# An antibody Fv against 7,8-dihydroneopterin aldolase

The target was 7,8-dihydroneopterin aldolase from Gammaproteobacteria.

Target sequence: MLDIVSVKGLKVSTTIGILDWEKEILQPLVIDLDMYHSCQEAAVTGNIYDALDYAAVSESVRTLLQGSAWGLIETVAEDVAKHIMERFNVRGMTICVKKPTAVAEAEYVSVTITRGVVSA

Starting Fv, numbered sequentially along each chain: VH: EVKLQESGPSLVKPSQTLSLTCSVTGDSITSRHWSWIRQFPGNRLEYMGFVSSDGNPYYNPSLKSRISITRDTSKNQYYLDLNSVTTEDTAVYYCANFLMEYWGQGTTVTVSS VL: DIELTQSPATLSVTPGNSVSISCRASQSGNGWYLLLLMFWYQQKSHESPRLLIKYGSTLQSGIPSRFSGSGSGTDFTLSINSVETEDLAVYFCQQLSRGRFTFGGGTKLEIK

Folding the sequences together gives this model.
Amino acid sequence: MLDIVSVKGLKVSTTIGILDWEKEILQPLVIDLDMYHSCQEAAVTGNIYDALDYAAVSESVRTLLQGSAWGLIETVAEDVAKHIMERFNVRGMTICVKKPTAVAEAEYVSVTITRGVVSA
Amino acid sequence: EVKLQESGPSLVKPSQTLSLTCSVTGDSITSRHWSWIRQFPGNRLEYMGFVSSDGNPYYNPSLKSRISITRDTSKNQYYLDLNSVTTEDTAVYYCANFLMEYWGQGTTVTVSS
Amino acid sequence: DIELTQSPATLSVTPGNSVSISCRASQSGNGWYLLLLMFWYQQKSHESPRLLIKYGSTLQSGIPSRFSGSGSGTDFTLSINSVETEDLAVYFCQQLSRGRFTFGGGTKLEIK
């Protein structure tokens, strides 16, 4: 049985897109993270080292995205998921990457991926 | 320091083609996207289009097929051609980089018989 | 396309006082990211426009800190704290959408 620690609506400005005009500008991305983690140990012990540090995760994602120019939101999703799982010992997660500027008539375009162990 | 300078005729007759040159110093035109903007009498600004760092042009749809933006990398210059001009094309024409951090001084073009 | 409405059209101010210039975008819907698409320019008489604010609130290099940009929804504001006589100019807002720029109609700032 795995609990979920979530960060929803994480806003990051970065260079994103394959079109010529996109390569010289910053555009927003909105990131939703669901990280599968056991919360029981931290809840029972009260030990902060047993809890997932979602503030550190969020800052690490921001740093990752702002350190590069990106083409596809699929690549952003894969790289962010890999980064979180490796750096924070998260065994499974779901990420949704939203690009509100991608299609003028749409609220956003998004990709959602699930990686690692997501079931008990 | 990036500098841009427009040049070309100040008077063009209706139905002719308006042709302008932007000379760029302090940067290679292959390192950035480069824009044309015009300002009508009464201050209204209109973005006309850009040429990308790879040489691909992108145009304001309001100018339809009348506009052409090209470049010559050996001269570090890019160009505006506006076909079939009317008196409504009378304006000050500016070159600038894509994000408009650097602007030329502007050149006044009058379309008159 | 997007229309930008600037107000007021003309503004008079005594040096040392502060002013705000408004720009409203006609676009509706998801407006939170629209601030990042907004740019502000200053144009003094007989000069080219000069970039003041990019991405809604980022001050361009070399621009005095008395200039600032903000916004909420489709409403965007350029603020000038402690106006100086050198600030006599026309001010334009601008929005970027899919590689195209749209300019507002301008606001003329006059110094008393």

Every structure here was computed, and every statement about binding rests on a prediction for the interface rather than a measurement.

## The light chain against the target's loops

The first step was light Y33L, in CDR-L1, where the tyrosine lay against target P28, P100 and T101. Predicted binding was essentially unchanged, so the starting design remained the reference, the best design so far and the basis for the next mutation. Leucine kept the prolines but no longer reached T101, while light L96 picked up target W21 and light R98 picked up target A104. A smaller hydrophobic side chain seemed sufficient to cover the proline rings.

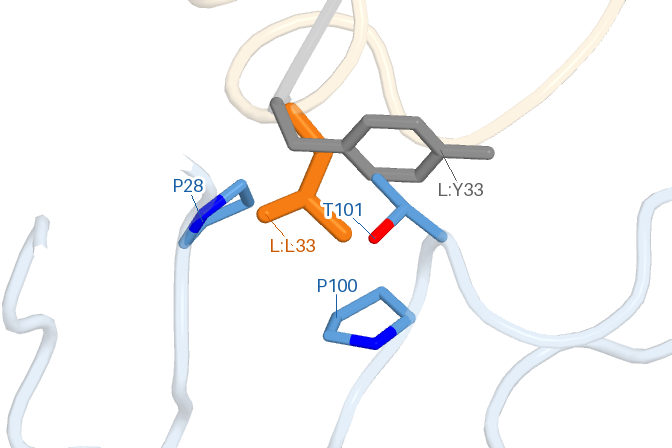
Light Y33L beside target P28, P100 and T101, with the old side chain in gray, the new one in orange and the target's residues in blue. Only one of the repeated predictions is pictured each time, with dashes for its possible hydrogen bonds; only those that persist from model to model count as bonds in the text.

Light L96I altered a CDR-L3 leucine that rested on target I25. The mutation was predicted to improve binding, and this design became the reference. Isoleucine held the same contact, and light Y55 now touched I25 as well. Moving the branch closer to the backbone preserves size and hydrophobicity, so the gain may have come from a closer fit around the target's isoleucine.

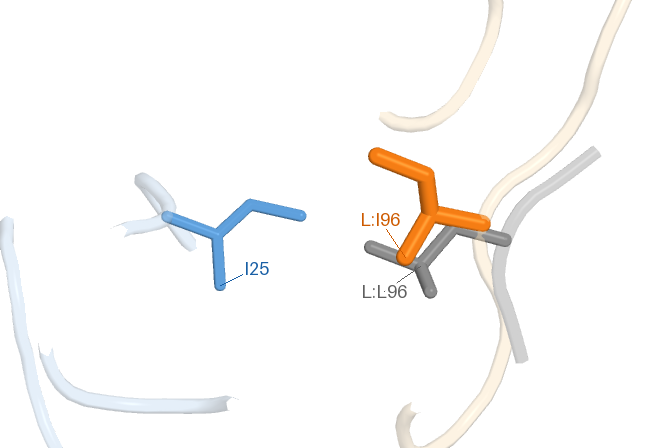
Light L96I next to target I25.

## The central contacts, from target W21 to P28

Heavy F98W enlarged the CDR-H3 aromatic residue that sat against target W21 and E24. It came out far behind the reference in the prediction and was dropped. The variant could not be placed reliably on the target, so its contacts were unknown. A plausible reading was that the space beside target W21 accommodated a phenyl ring but not the larger indole.

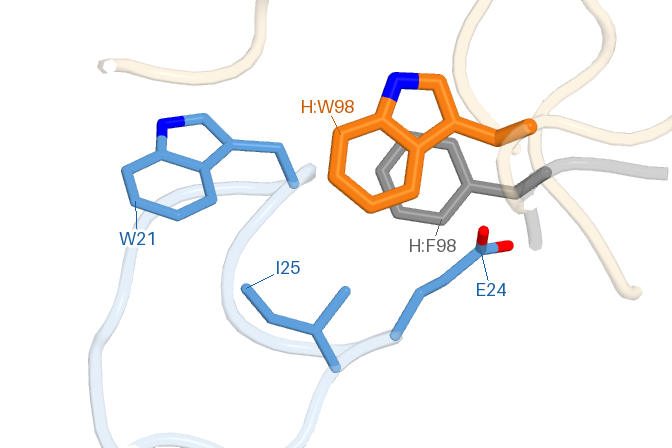
Heavy F98W with target W21, E24 and I25.

Next came light L37F, at a CDR-L1 position where leucine made no consistent contact with the target. This design came out ahead in the prediction and took over as the reference, now carrying light I96 and F37. The phenylalanine reached target I25, Q27, P28 and T101. In addition, light L36 met target Q27, and light R98 formed a hydrogen bond to the backbone of target T101. The broad, rigid ring probably filled a gap between the target's strand and its neighbouring loops that leucine had left open.

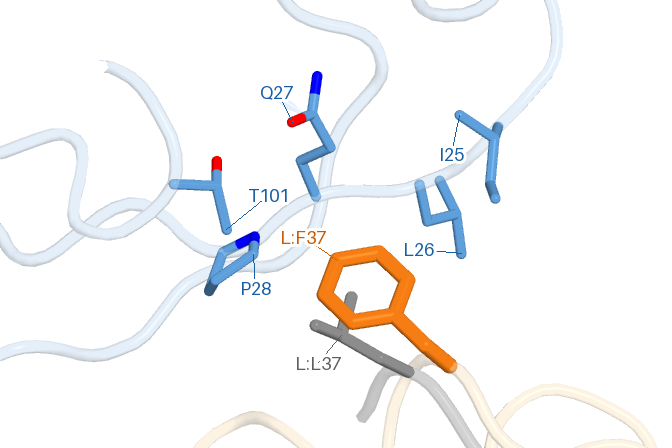
Light L37F among target I25, L26, Q27, P28 and T101.

Light R98G removed a CDR-L3 side chain that leaned on target W21 and A104 and hydrogen-bonded to the backbone of target T101. The prediction put it about level with the reference, and the arginine stayed. Glycine only grazed W21, and heavy L99 lost its contact with target I25. The contacts did not explain why so much could go with so little effect, although the cost of immobilising and desolvating an arginine may have offset what it contributed.

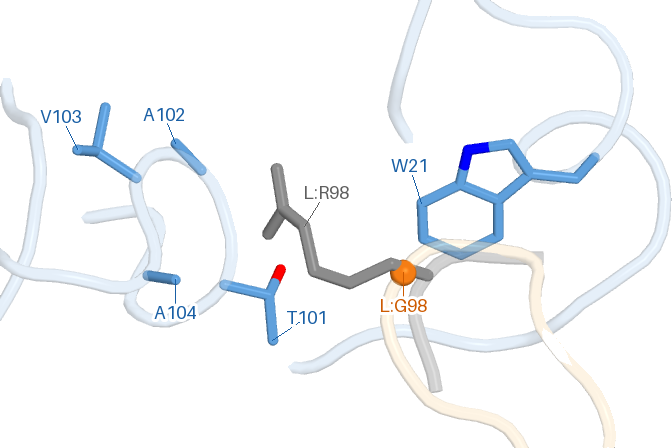
Light R98G with target W21, T101, A102, V103 and A104.

Heavy F98G stripped away the ring that lay against target W21 and E24. This was predicted to impair binding, and the reference was kept. Glycine made only marginal contact with E24. Heavy H33 lost its packing against target D20 and a hydrogen bond to E24, and heavy Y58 lost its hydrogen bond to D20, although heavy F50 gained contact with that aspartate. The phenylalanine therefore seemed to support the surrounding polar contacts as well as covering W21. With tryptophan also behind, the position appeared to need bulk within a limited size range.

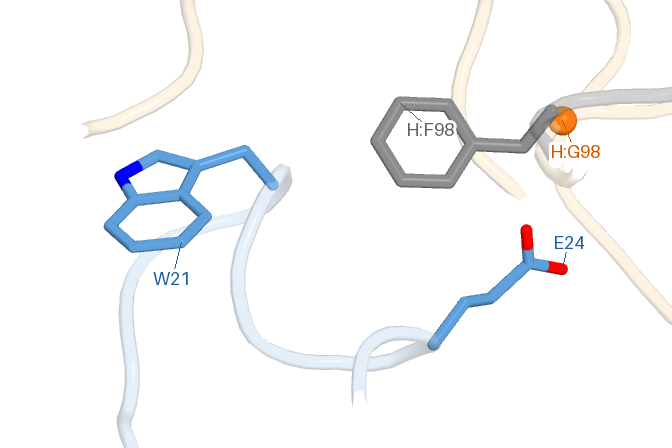
Heavy F98G beside target W21 and E24.

Light I96R put a long, charged side chain in place of the isoleucine touching target I25. The variant fell far behind in the prediction and was not carried forward. No dependable model of the complex emerged. Leucine and isoleucine had both been accommodated here, which suggested that arginine was too long or that its charge was costly to bury against a hydrocarbon side chain.

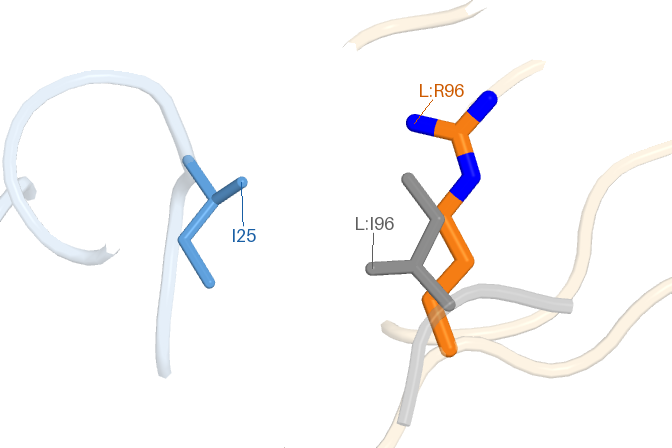
Light I96R next to target I25.

## The heavy chain along the target's D20–E24 helix

Heavy H33F changed a CDR-H1 histidine that contacted target D20 and E24, with hydrogen bonds to the backbone of D20 and to E24. The step was predicted to impair binding, so histidine was retained. Phenylalanine still lay against both acidic residues but formed no hydrogen bonds. Heavy L99 also lost target I25, and light R98 lost target W21. A phenyl ring can occupy much the same space as an imidazole, but it lacks the nitrogens that this polar surface probably favoured.

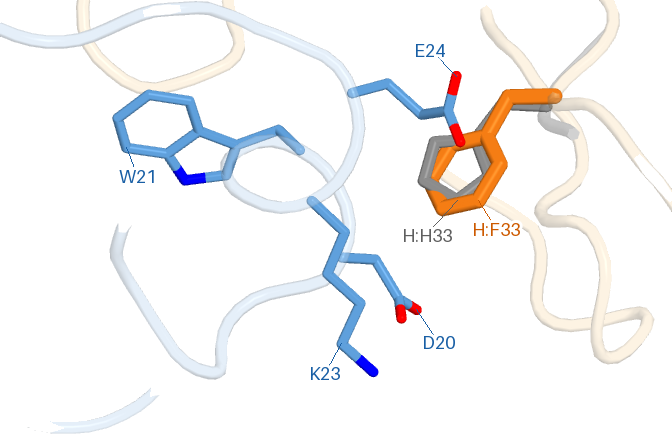
Heavy H33F with target D20, W21, K23 and E24.

Heavy S31A took the hydroxyl from a CDR-H1 serine that only brushed target E24. It made no appreciable difference to predicted binding, and the reference stood. Alanine had the same faint contact, consistent with a peripheral position where the hydroxyl contributed little.

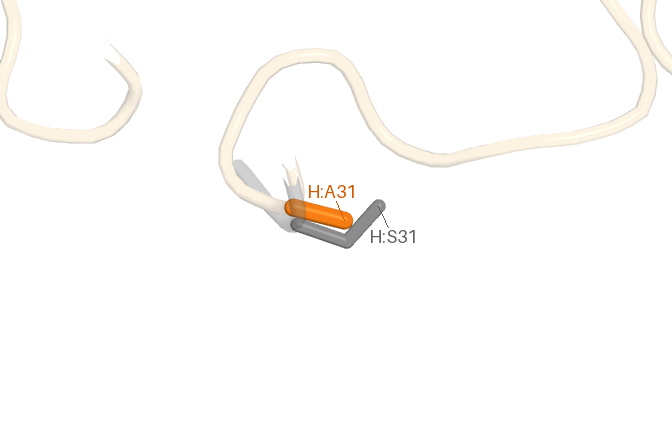
Heavy S31A, with no target residue close enough to be drawn.

In CDR-H3, heavy L99M replaced a leucine in contact with target I25. The variant and the reference came out roughly even in the prediction, so leucine remained. Methionine touched I25 too, suggesting that another aliphatic side chain of similar volume could serve equally well.

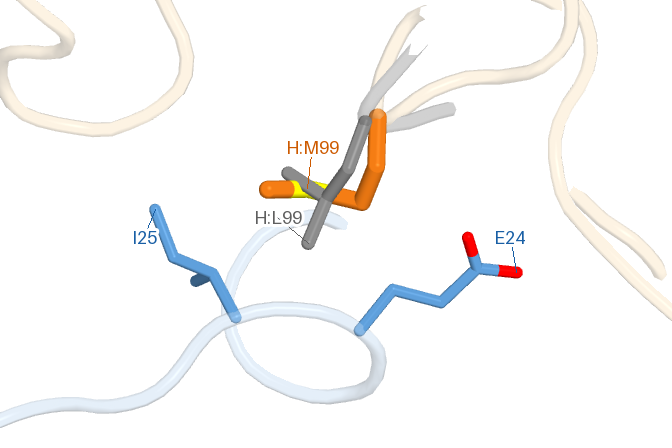
Heavy L99M near target E24 and I25.

Heavy D54E lengthened a CDR-H2 aspartate whose negative charge sat close to that of target D20. It was predicted to improve binding and joined light I96 and F37 in a new reference. Glutamate was still near D20, and the only other change was that heavy L99 lost its contact with target I25, so the contacts did not account for the gain. The extra methylene may have let the carboxylate find a less repulsive position, but that was conjecture.

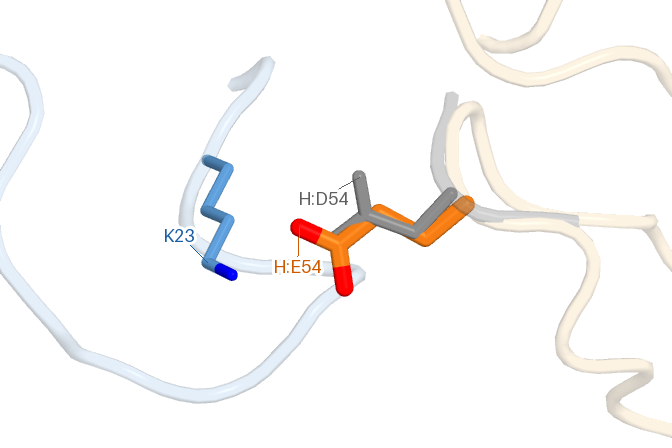
Heavy D54E beside target K23.

Heavy S53K introduced a positive charge at the adjacent position, where serine had no persistent contact with the target. Predicted binding stayed about the same, and the mutation was not adopted. Lysine formed a salt bridge with target E24, while heavy H33 lost a hydrogen bond to that same glutamate. One polar interaction may simply have replaced another, and a salt bridge exposed to water often adds little.

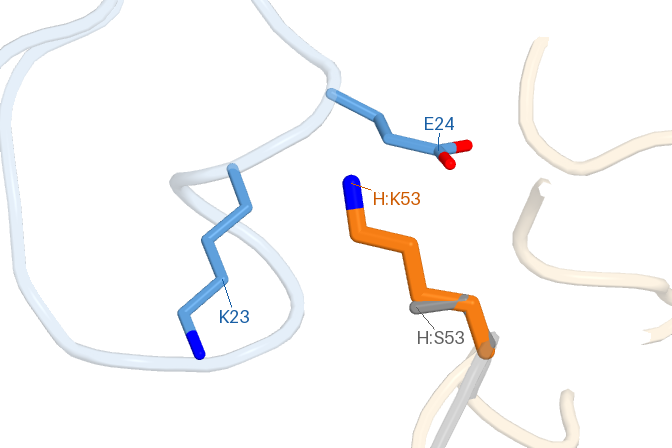
Heavy S53K with target K23 and E24.

## Around target I25 and L26

Light F37M exchanged the ring that spanned target I25, Q27, P28 and T101 for a flexible chain. The prediction placed it far behind the reference, and phenylalanine was kept. Methionine merely skimmed target L26, Q27 and P28. The contact between light L36 and Q27 disappeared, as did the hydrogen bond from light R98 to the T101 backbone, both of which had arrived with F37. New contacts from heavy L99 to target I25 and from light I96 to target W21 did not compensate. Since leucine and methionine both fared worse than phenylalanine, the ring's shape probably mattered beyond its hydrophobicity.

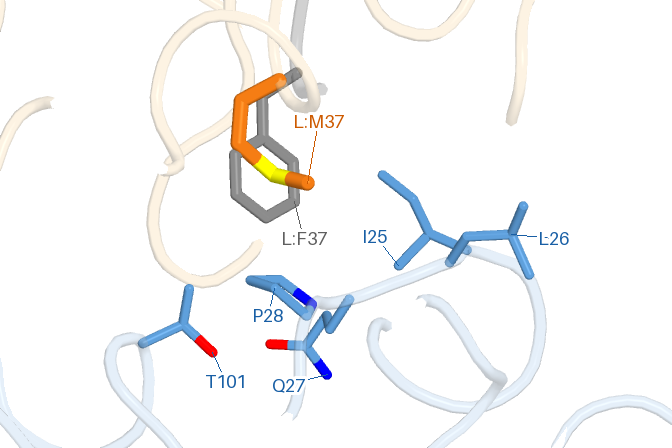
Light F37M among target I25, L26, Q27, P28 and T101.

Light Y55D changed the CDR-L2 tyrosine that covered target I25 and L26 and hydrogen-bonded to the L26 backbone. It was predicted to impair binding severely and was discarded. The modelling gave no trustworthy arrangement of the complex. Aspartate was probably too short to replace either interaction, and it brought a charge to a hydrophobic patch. This single mutation could not separate those effects.

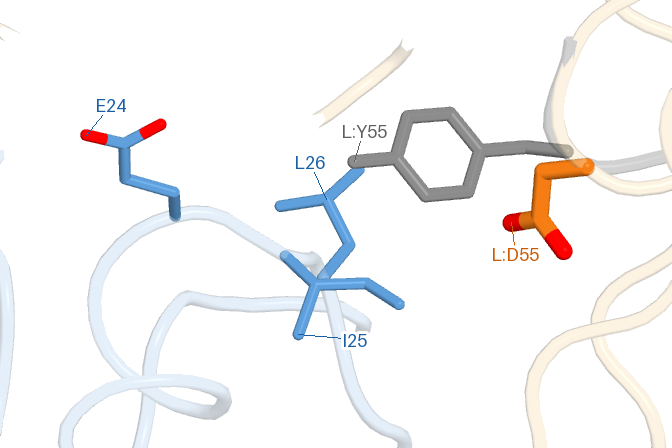
Light Y55D, laid onto the earlier design's pose, with target E24, I25 and L26.

## Heavy-chain positions facing target E24

Heavy L99Y put an aromatic side chain where leucine, in the current reference, made only slight contact with target E24. This variant came out far behind in the prediction and was set aside. The Fv shifted on the target, tyrosine found no stable contact, and light R98 lost its hydrogen bond to the backbone of target T101. Methionine had been tolerated, so the bulkier, rigid ring may have disturbed CDR-H3 or its fit against the target. A residue with little direct contact could apparently still limit what fitted.

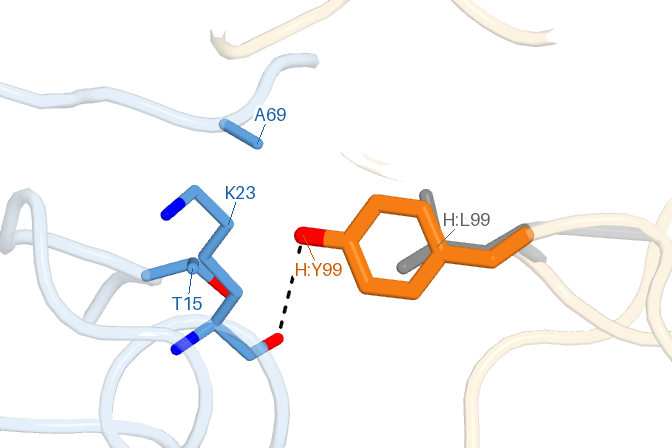
Heavy L99Y, with the old binder laid onto the new pose, near target T15, K23 and A69.

Heavy H33F was then tried on the reference containing heavy E54, where histidine still lay against target D20 and E24 and hydrogen-bonded to both. Once again it was predicted to impair binding, and the reference was unchanged. Phenylalanine kept the packing without the hydrogen bonds. This time heavy S52 and N56 also lost their hydrogen bonds to D20, and S52 its packing there, while heavy F50 gained contact with D20. The secondary losses differed between the two backgrounds, making the histidine's own hydrogen bonds the likeliest common explanation.

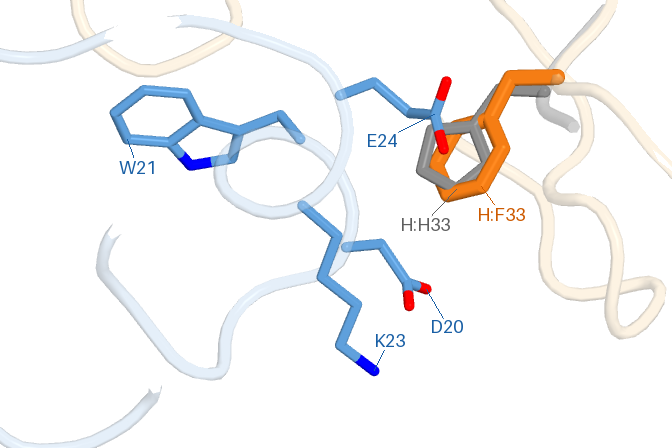
Heavy H33F in the heavy E54 background, with target D20, W21, K23 and E24.

## The resulting interface

The best design carried light L96I, light L37F and heavy D54E. It came out far ahead of the starting Fv in the prediction, and its interface was modelled with confidence.

Final Fv: VH: EVKLQESGPSLVKPSQTLSLTCSVTGDSITSRHWSWIRQFPGNRLEYMGFVSSEGNPYYNPSLKSRISITRDTSKNQYYLDLNSVTTEDTAVYYCANFLMEYWGQGTTVTVSS VL: DIELTQSPATLSVTPGNSVSISCRASQSGNGWYLLLFMFWYQQKSHESPRLLIKYGSTLQSGIPSRFSGSGSGTDFTLSINSVETEDLAVYFCQQISRGRFTFGGGTKLEIK

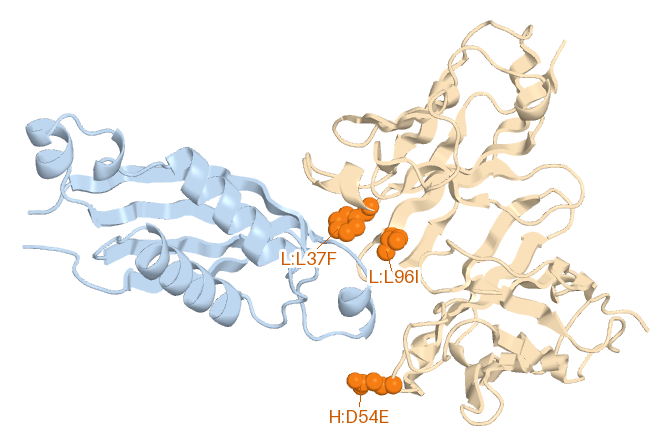
The whole final complex, with the target in pale blue, the binder in pale orange and the side chains that differ from the start as orange spheres.

At target D20 and E24, the predictions favoured a ring able to form hydrogen bonds, with histidine preferred to phenylalanine at heavy 33. Heavy S52, N56 and Y58 completed the hydrogen bonding around D20, although removing it was never tested directly at those positions. Glutamate was preferred to aspartate at heavy 54 for reasons that remained unclear, and an added salt bridge from heavy 53 brought no predicted benefit.

From target W21 to P28, the predictions favoured closely fitted hydrophobic side chains: phenylalanine at heavy 98 against W21, isoleucine at light 96 against I25, tyrosine at light 55 along I25 and L26, and phenylalanine at light 37 across I25, Q27, P28 and T101. Light 33, light 98 and heavy 31 each tolerated the smaller residue tried, and heavy 99 accepted leucine or methionine. The predictions argued against charged residues at light 55 and 96, added bulk at heavy 98 and 99, and loss of the ring at heavy 98 or light 37.